Mutations in a nanobody modelled against ribosomal protein L30

A lone methionine stood out among the residues of the site, which combined helical and strand surfaces of 50S ribosomal protein L30 from Gemmatimonadota. All structures and binding outcomes described here were computer predictions, not measurements.

Target sequence: MARNPVVGRQGPGHRAATIPAESEAKTLDVRQTRSSIGHPDTMRRTLRALGIRHHQQTVRVTNTESIRGMLYKVRHLIEVTPA

Starting nanobody: QVQLQESGGGLVMTGGSLRLSCAVSGRTSDINIVAWFRQAPGKEREFVSGMSWIIDFTYSADSVKDRFTISRDKTKNTVYLQMNSLKPEDTAVYYCAAKRFGGILSFPEPEAYSYWGQGTQVTVSS

Numbering ran sequentially along each chain, without an antibody numbering scheme. The target presented Arg45, Thr46, Arg48, Ala49, Leu50, Ser66, Ile67 and Met70 on helices, Gly51 in a loop, and Arg60, Val61 and Thr62 on a strand. The nanobody's CDR2 loop lay on the helices, CDR3 reached both helices and strand, and Asn32 of CDR1 hydrogen-bonded to the target's Ala49 backbone. A script chose the mutations, all in the nanobody. Each mutant was built from, and compared with, the best design so far, called the incumbent.

Mutant 1. Where Ser29Asp, Phe57Tyr and Gly103Ala were made, predicted affinity slipped. In CDR2, Tyr57 kept the phenylalanine's packing against the target's Ser66 and Met70 and added a hydrogen bond to the Ser66 backbone. CDR1 position 29 lost a faint contact with the target's Arg48, while CDR3 position 103 still only grazed Arg60. These contacts did not clearly explain the decline, and the starting design remained the incumbent.

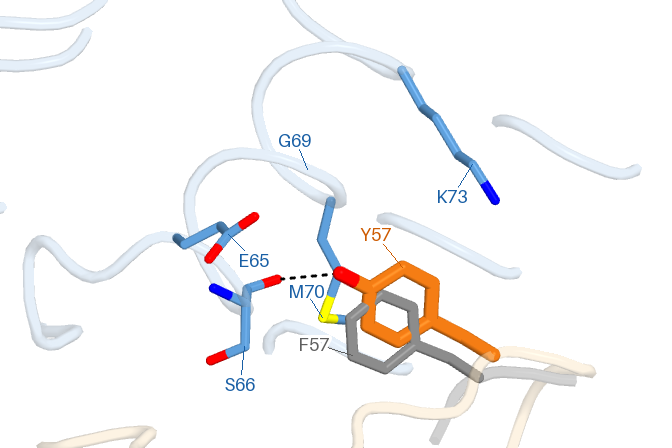
Phe57Tyr beside the target's Ser66 and Met70, with the old side chain gray, the new one orange and target residues blue. In every panel, a dashed line is a polar contact in that particular model; the discussion ignores those that don't recur across predictions.

Mutant 2. All told, the Ile55Phe, Phe101Leu mutant was predicted to bind far more weakly. Ile55 of CDR2 had rested on the target's Arg45, Thr46 and Ala49, and Phe101 of CDR3 on Arg48 and Gly51. No reliable binding arrangement emerged. A ring at 55 may have crowded the helix, or leucine at 101 may have covered it less well.

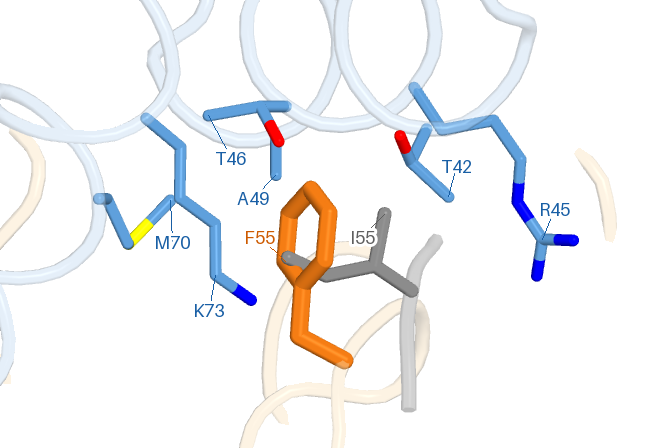
Ile55Phe with the target's Arg45, Thr46, Ala49 and Met70.

Mutant 3. The Phe101Trp, Leu105Glu mutant was expected to lose much of its affinity, and could not be placed with confidence. In CDR3, Leu105 had packed against the target's Leu50, Val61 and Ile67 while hydrogen-bonding to the strand at Arg60 and Thr62. A carboxylate among those nonpolar side chains would give up water for little return, although the larger ring at 101 may also have contributed.

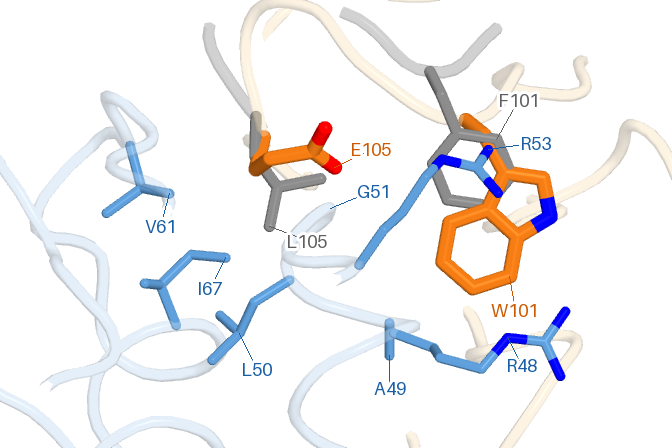
Leu105Glu and Phe101Trp near the target's Arg48, Leu50, Gly51, Val61 and Ile67.

Mutant 4. Phe57Ile and Ile104Thr together were expected to strengthen the complex. Ile57 kept the contact with the target's Met70 but left Ser66, which now formed a hydrogen bond with the backbone of the nanobody's Thr58. In CDR3, Thr104 packed against the target's Arg60 and Val61, as isoleucine had. The nanobody's Ile54 also gained packing on Arg45, and Ile55 on Met70. Removing the ring may have let CDR2 settle against the helices, but neither mutation was tested alone. Both were carried forward.

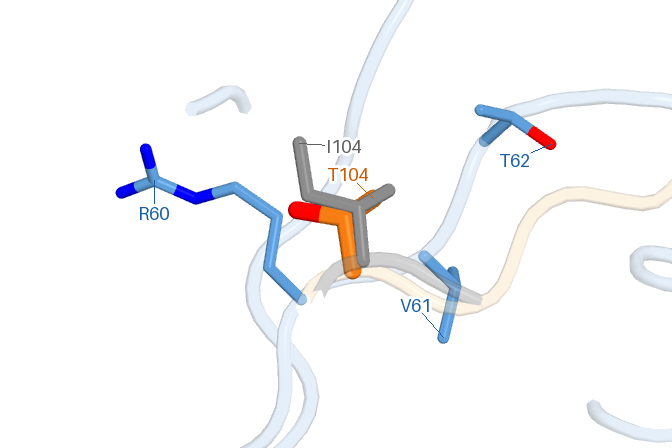
Ile104Thr beside the target's Arg60, Val61 and Thr62.

Mutant 5. With Asp30Tyr, Ile55Ser and Ser106Leu, modelled affinity fell steeply, and the complex became uncertain. Asp30 of CDR1 had made no lasting contact, and Ser106 of CDR3 had lain against the target's Thr62. Ile55 had touched the target's Arg45, Thr46, Ala49 and Met70, a surface that a small, polar serine probably could not cover. Added bulk at 106 was another possible cause.

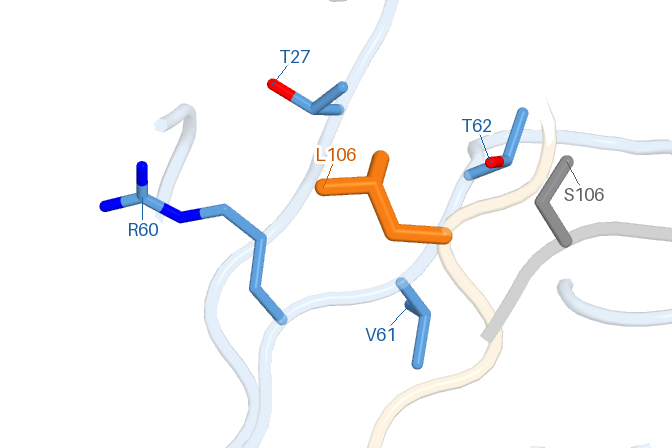
Ser106Leu near the target's Thr27, Arg60, Val61 and Thr62.

Mutant 6. Overall, the Ile55Ser, Phe101Leu, Leu105Trp mutant bound far more weakly in the prediction, with no trustworthy orientation. Two of these mutations shrank side chains that had covered the target's helix around Ala49. The third put a double ring where leucine had fitted among the target's Leu50, Val61 and Ile67. Lost packing and crowding were both plausible.

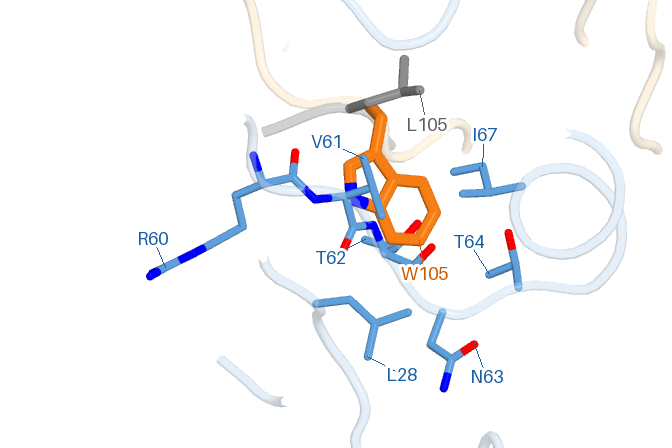
Leu105Trp near the target's Val61, Thr62 and Ile67, with the mutant laid onto the incumbent's pose.

Mutant 7. The Tyr59Leu, Leu105Pro mutant was predicted to suffer a large loss of affinity, and its placement was unresolved. Tyr59 of CDR2 had packed against the target's Ser66. Proline lacks a backbone amide hydrogen and restricts the chain's shape, so at 105 it probably disturbed pairing with the target's strand as well as removing leucine's reach.

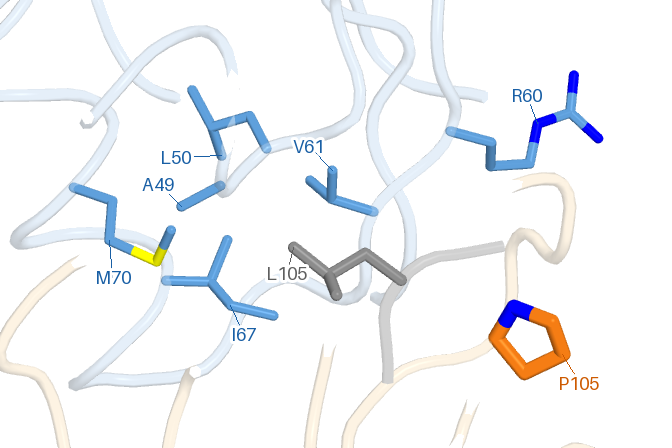
Leu105Pro near the target's Leu50, Arg60, Val61 and Ile67, superimposed on the incumbent's pose.

Mutant 8. The combination of Ser52Met, Phe101Tyr and Ala112Val was expected to tighten the complex. In CDR2, Ser52 had only brushed the target's Ala49, whereas the long, flexible Met52 packed against Met70. The ring at 101 stayed on the target's Gly51 and exchanged Arg48 for Ala49, while CDR3 position 112 still made no steady contact. The nanobody's Ile54 lost its packing on Arg45, and Ile55 that on Thr46. The new nonpolar contact between methionines was a plausible, though not isolated, source of the gain. All three mutations entered the incumbent.

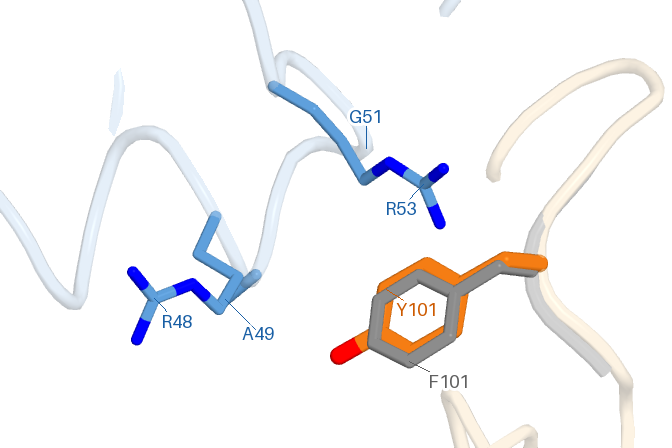
Phe101Tyr beside the target's Arg48, Ala49, Gly51 and Arg53.

Mutant 9. Where Tyr59Ser and Leu105Gly were introduced, computed affinity dropped sharply, and no dependable complex was obtained. Glycine could in principle still hydrogen-bond to the strand, but it had no side chain to offer the target's Leu50, Val61 and Ile67. Serine at 59 likewise removed the ring that had rested on the target's Ser66.

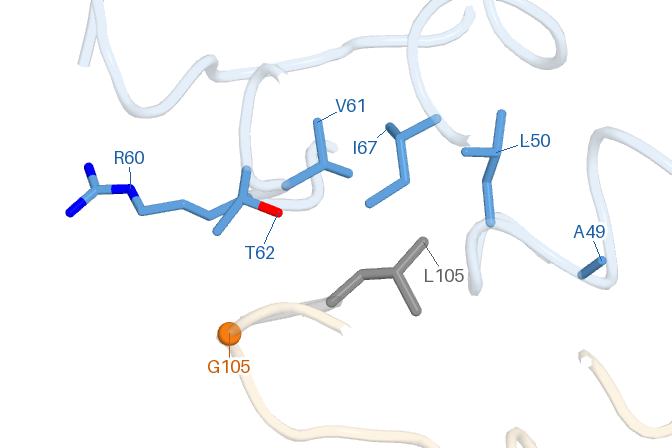
Leu105Gly near the target's Leu50, Val61 and Ile67, overlaid on the incumbent's pose.

Mutant 10. Taken as a whole, the Ile57Phe, Tyr101Phe, Thr104Ile mutant was predicted to bind much more weakly. All three mutations restored starting residues. Phe57 again touched the target's Ser66, and the backbone hydrogen bond from the nanobody's Thr58 disappeared, supporting the idea that the ring interfered with it. Phe101 kept the tyrosine's contacts, and Ile104 added the target's Thr27 and Thr62. Broader contact thus brought no net predicted benefit, and Met52 with Val112 did not sustain the incumbent's standing.

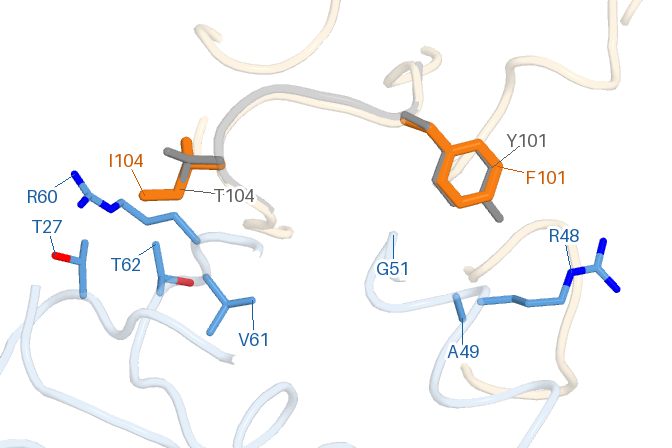
Thr104Ile and Tyr101Phe with the target's Ala49, Gly51, Arg60, Val61 and Thr62.

Mutant 11. The Ile54Val, Tyr59Phe mutant was expected to lose considerable affinity. In CDR2, the shorter Val54 kept the target's Ala49 but no longer reached Arg48, and Phe59 scarcely met Ser66. In CDR3, Tyr101 shifted from the target's Ala49 to Arg53, and Phe107 lost its packing on Ile67. Removing just a methyl group and a hydroxyl apparently altered the seating of both loops.

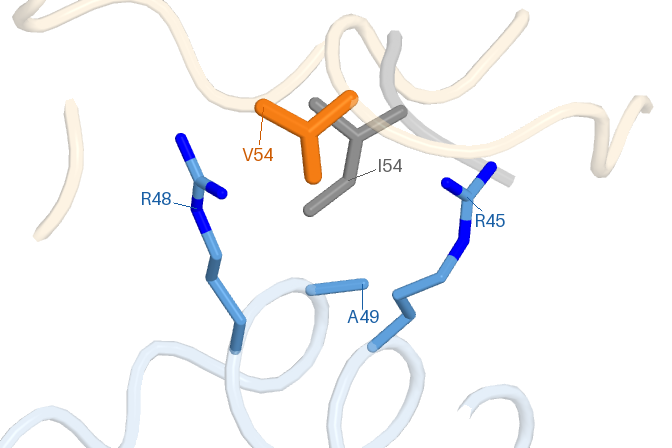
Ile54Val beside the target's Arg45, Arg48 and Ala49.

Mutant 12. Tyr59Lys, Thr104Leu and Leu105Arg were expected to weaken the complex greatly, and its geometry was left in doubt. Arginine brought a charge to the nonpolar patch formed by the target's Leu50, Val61 and Ile67, and two new positive residues may have suited this arginine-rich site poorly. Leu104 also replaced a compact threonine beside the target's Arg60.

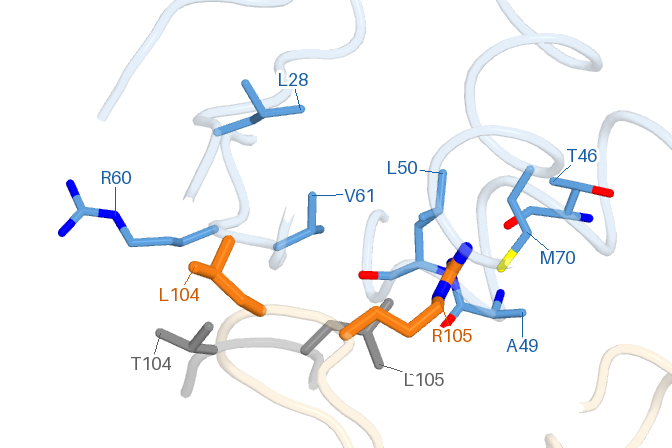
Leu105Arg and Thr104Leu near the target's Leu50, Arg60 and Val61, laid onto the incumbent's pose.

Mutant 13. With Ile54Arg, Tyr59Leu and Tyr101His, predicted affinity plunged, and the nanobody found no well-defined position. Ile54 had packed against the target's Arg48 and Ala49, so arginine there risked repulsion. The other mutations reduced the side chains that had covered the target's Ser66 and its Ala49 and Gly51, and could have shared responsibility.

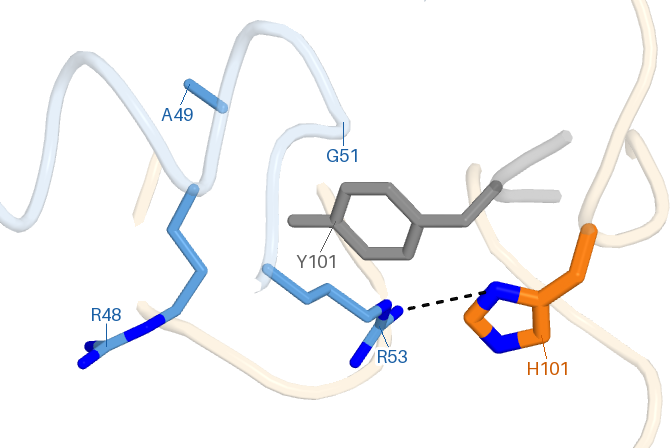
Tyr101His with the target's Arg48, Ala49, Gly51 and Arg53.

Mutant 14. On balance, the Ile54Phe, Leu105His, Ser106Leu mutant was modelled as a far weaker binder, without a credible docked arrangement. Histidine's polar ring was probably a poor substitute for leucine against the target's Leu50, Val61 and Ile67. The other mutations added bulk beside the target's Arg48 and Thr62.

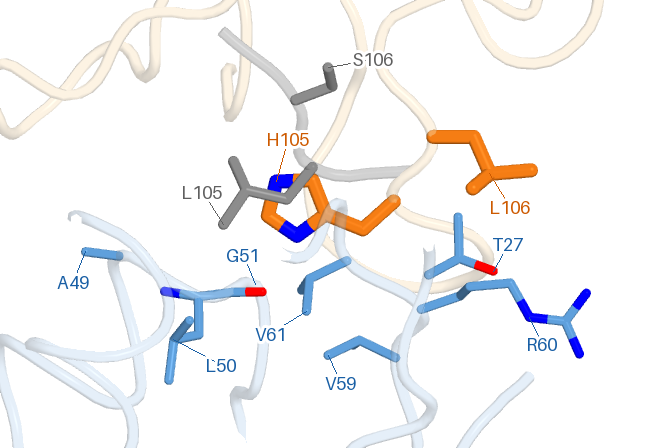
Leu105His and Ser106Leu near the target's Leu50, Arg60 and Val61.

Mutant 15. The Val34Met, Leu105Ile, Ser114Asp mutant was predicted to give up much of its affinity. Ile105 retained the hydrogen bonds to the target's strand and the packing on Leu50 and Val61, but lost Ile67. Isoleucine branches closer to the backbone than leucine, which may have limited its reach. Positions 34 in CDR1 and 114 in CDR3 made no steady target contact before or after, although indirect effects remained possible.

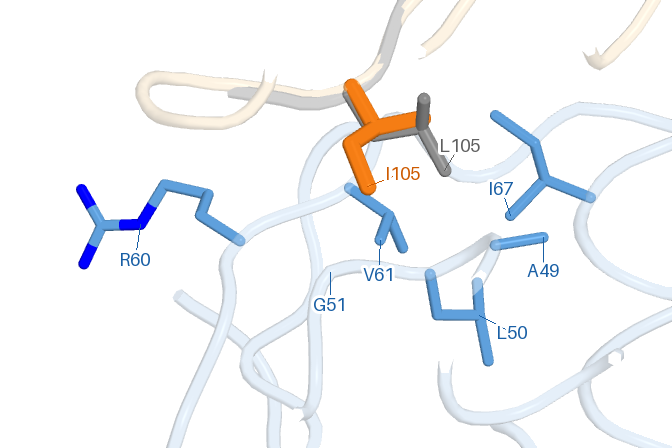
Leu105Ile beside the target's Leu50, Val61 and Ile67.

Mutant 16. Asn32Asp, Gly103Thr and Thr104Asn were expected to destabilize the complex severely, and no convincing model of it resulted. Unlike asparagine, a charged aspartate cannot donate a side-chain hydrogen bond, so the link to the target's Ala49 backbone may have been lost. The other mutations could have reshaped CDR3 where it approached the target's Arg60 and Val61.

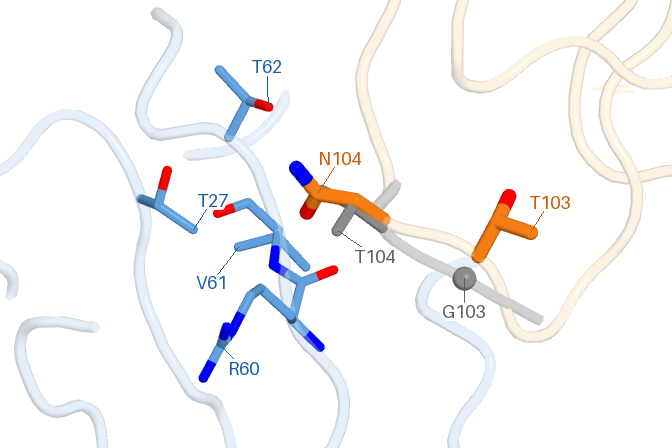
Thr104Asn and Gly103Thr near the target's Arg60, Val61 and Thr62.

Mutant 17. Where Ile55Thr, Thr104Pro and Leu105Phe were combined, computed affinity declined steeply, leaving the binding mode unclear. Threonine offered less nonpolar surface than Ile55 had to the target's Arg45 and Ala49. Proline may have distorted the CDR3 segment that paired with the target's strand, and phenylalanine may have been too broad for leucine's place.

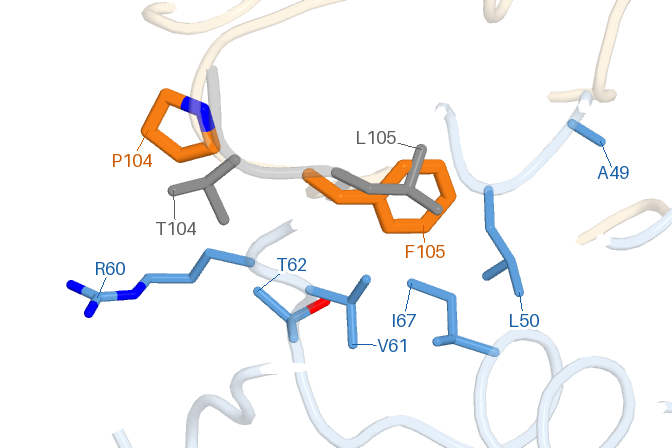
Leu105Phe and Thr104Pro near the target's Leu50, Arg60, Val61 and Ile67, superimposed on the incumbent's pose.

Mutant 18. Altogether, the Met52Val, Ile54Asp mutant was predicted to bind far less tightly. Asp54 formed a salt bridge with the target's Arg48, on which the nanobody's Tyr101 now also packed. However, isoleucine's packing on Arg48 and Ala49 was gone, and Val52 fell short of the target's Met70, only skimming Ala49. The charge pair apparently could not repay the lost nonpolar contacts.

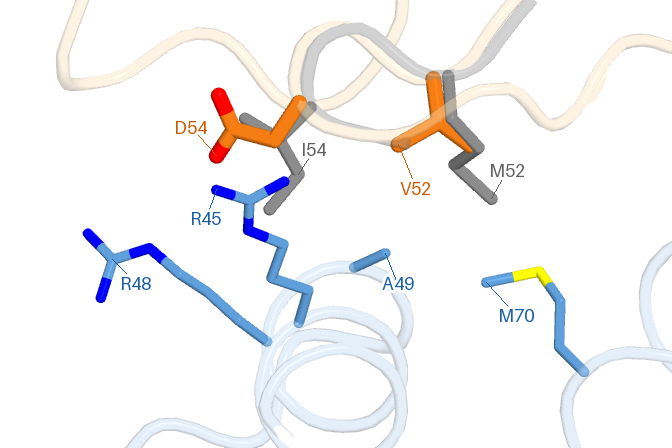
Ile54Asp and Met52Val with the target's Arg48, Ala49 and Met70.

Mutant 19. The Ile57Leu, Thr104Ile, Leu105Ile mutant was expected to lose affinity heavily. Leu57 touched the target's Ser66 as well as Met70, and Ile104 added Thr62. Ile105 again kept its strand hydrogen bonds but missed the target's Ile67. This recurrence among different accompanying mutations suggested that leucine's shape mattered, without proving it.

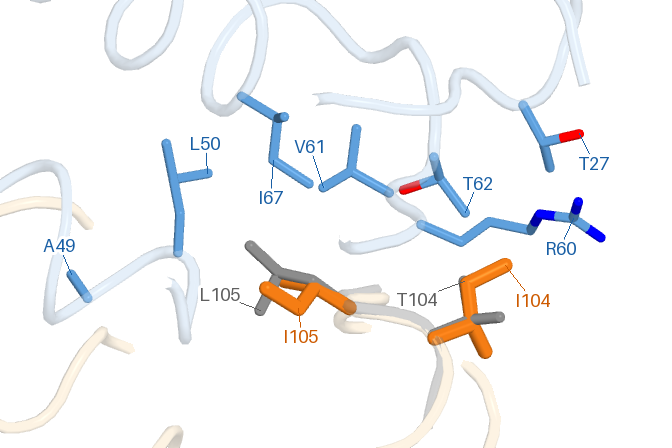
Leu105Ile and Thr104Ile near the target's Leu50, Arg60, Val61, Thr62 and Ile67.

The best design was mutant 8, carrying Ser52Met, Phe57Ile, Phe101Tyr, Ile104Thr and Ala112Val. Its interface was modelled with confidence, and it was predicted to bind far better than the starting nanobody.

Final nanobody: QVQLQESGGGLVMTGGSLRLSCAVSGRTSDINIVAWFRQAPGKEREFVSGMMWIIDITYSADSVKDRFTISRDKTKNTVYLQMNSLKPEDTAVYYCAAKRYGGTLSFPEPEVYSYWGQGTQVTVSS

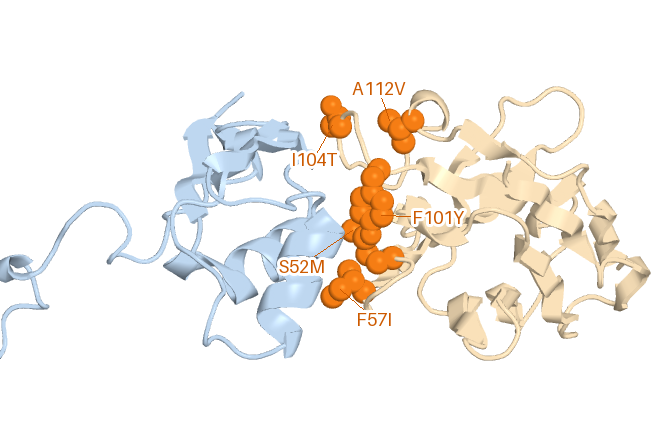
The whole final complex, with the target pale blue, the nanobody pale orange and side chains that differ from the start as orange spheres.

The predictions favored a largely nonpolar interface secured by backbone hydrogen bonds, although no mutation was tested singly. In CDR3, they favored leucine at 105, packed against the target's Leu50, Val61 and Ile67 and paired with the strand at Arg60 and Thr62. Every mutant that replaced it fared far worse. Around it, the preferred design had the small, polar Thr104 and Ser106 along the strand, Phe107 on the target's Ile67, and the Tyr101 ring over Ala49 and Gly51.

On the helices, the predictions favored isoleucines at nanobody positions 54 and 55, covering the target's Arg45, Arg48 and Ala49. The target's Met70 was best served by a long methionine at 52 and an isoleucine at 57, which appeared to leave room for the Thr58 backbone to bond with Ser66. Tyrosine at 59 and the hydrogen-bonding asparagine at 32 completed the interface. The predictions argued against charges at 54 or 105, proline beside the target's strand, rings at 57, and shortening the side chains that covered the helices. An extra hydrogen bond or salt bridge did not by itself ensure better predicted binding.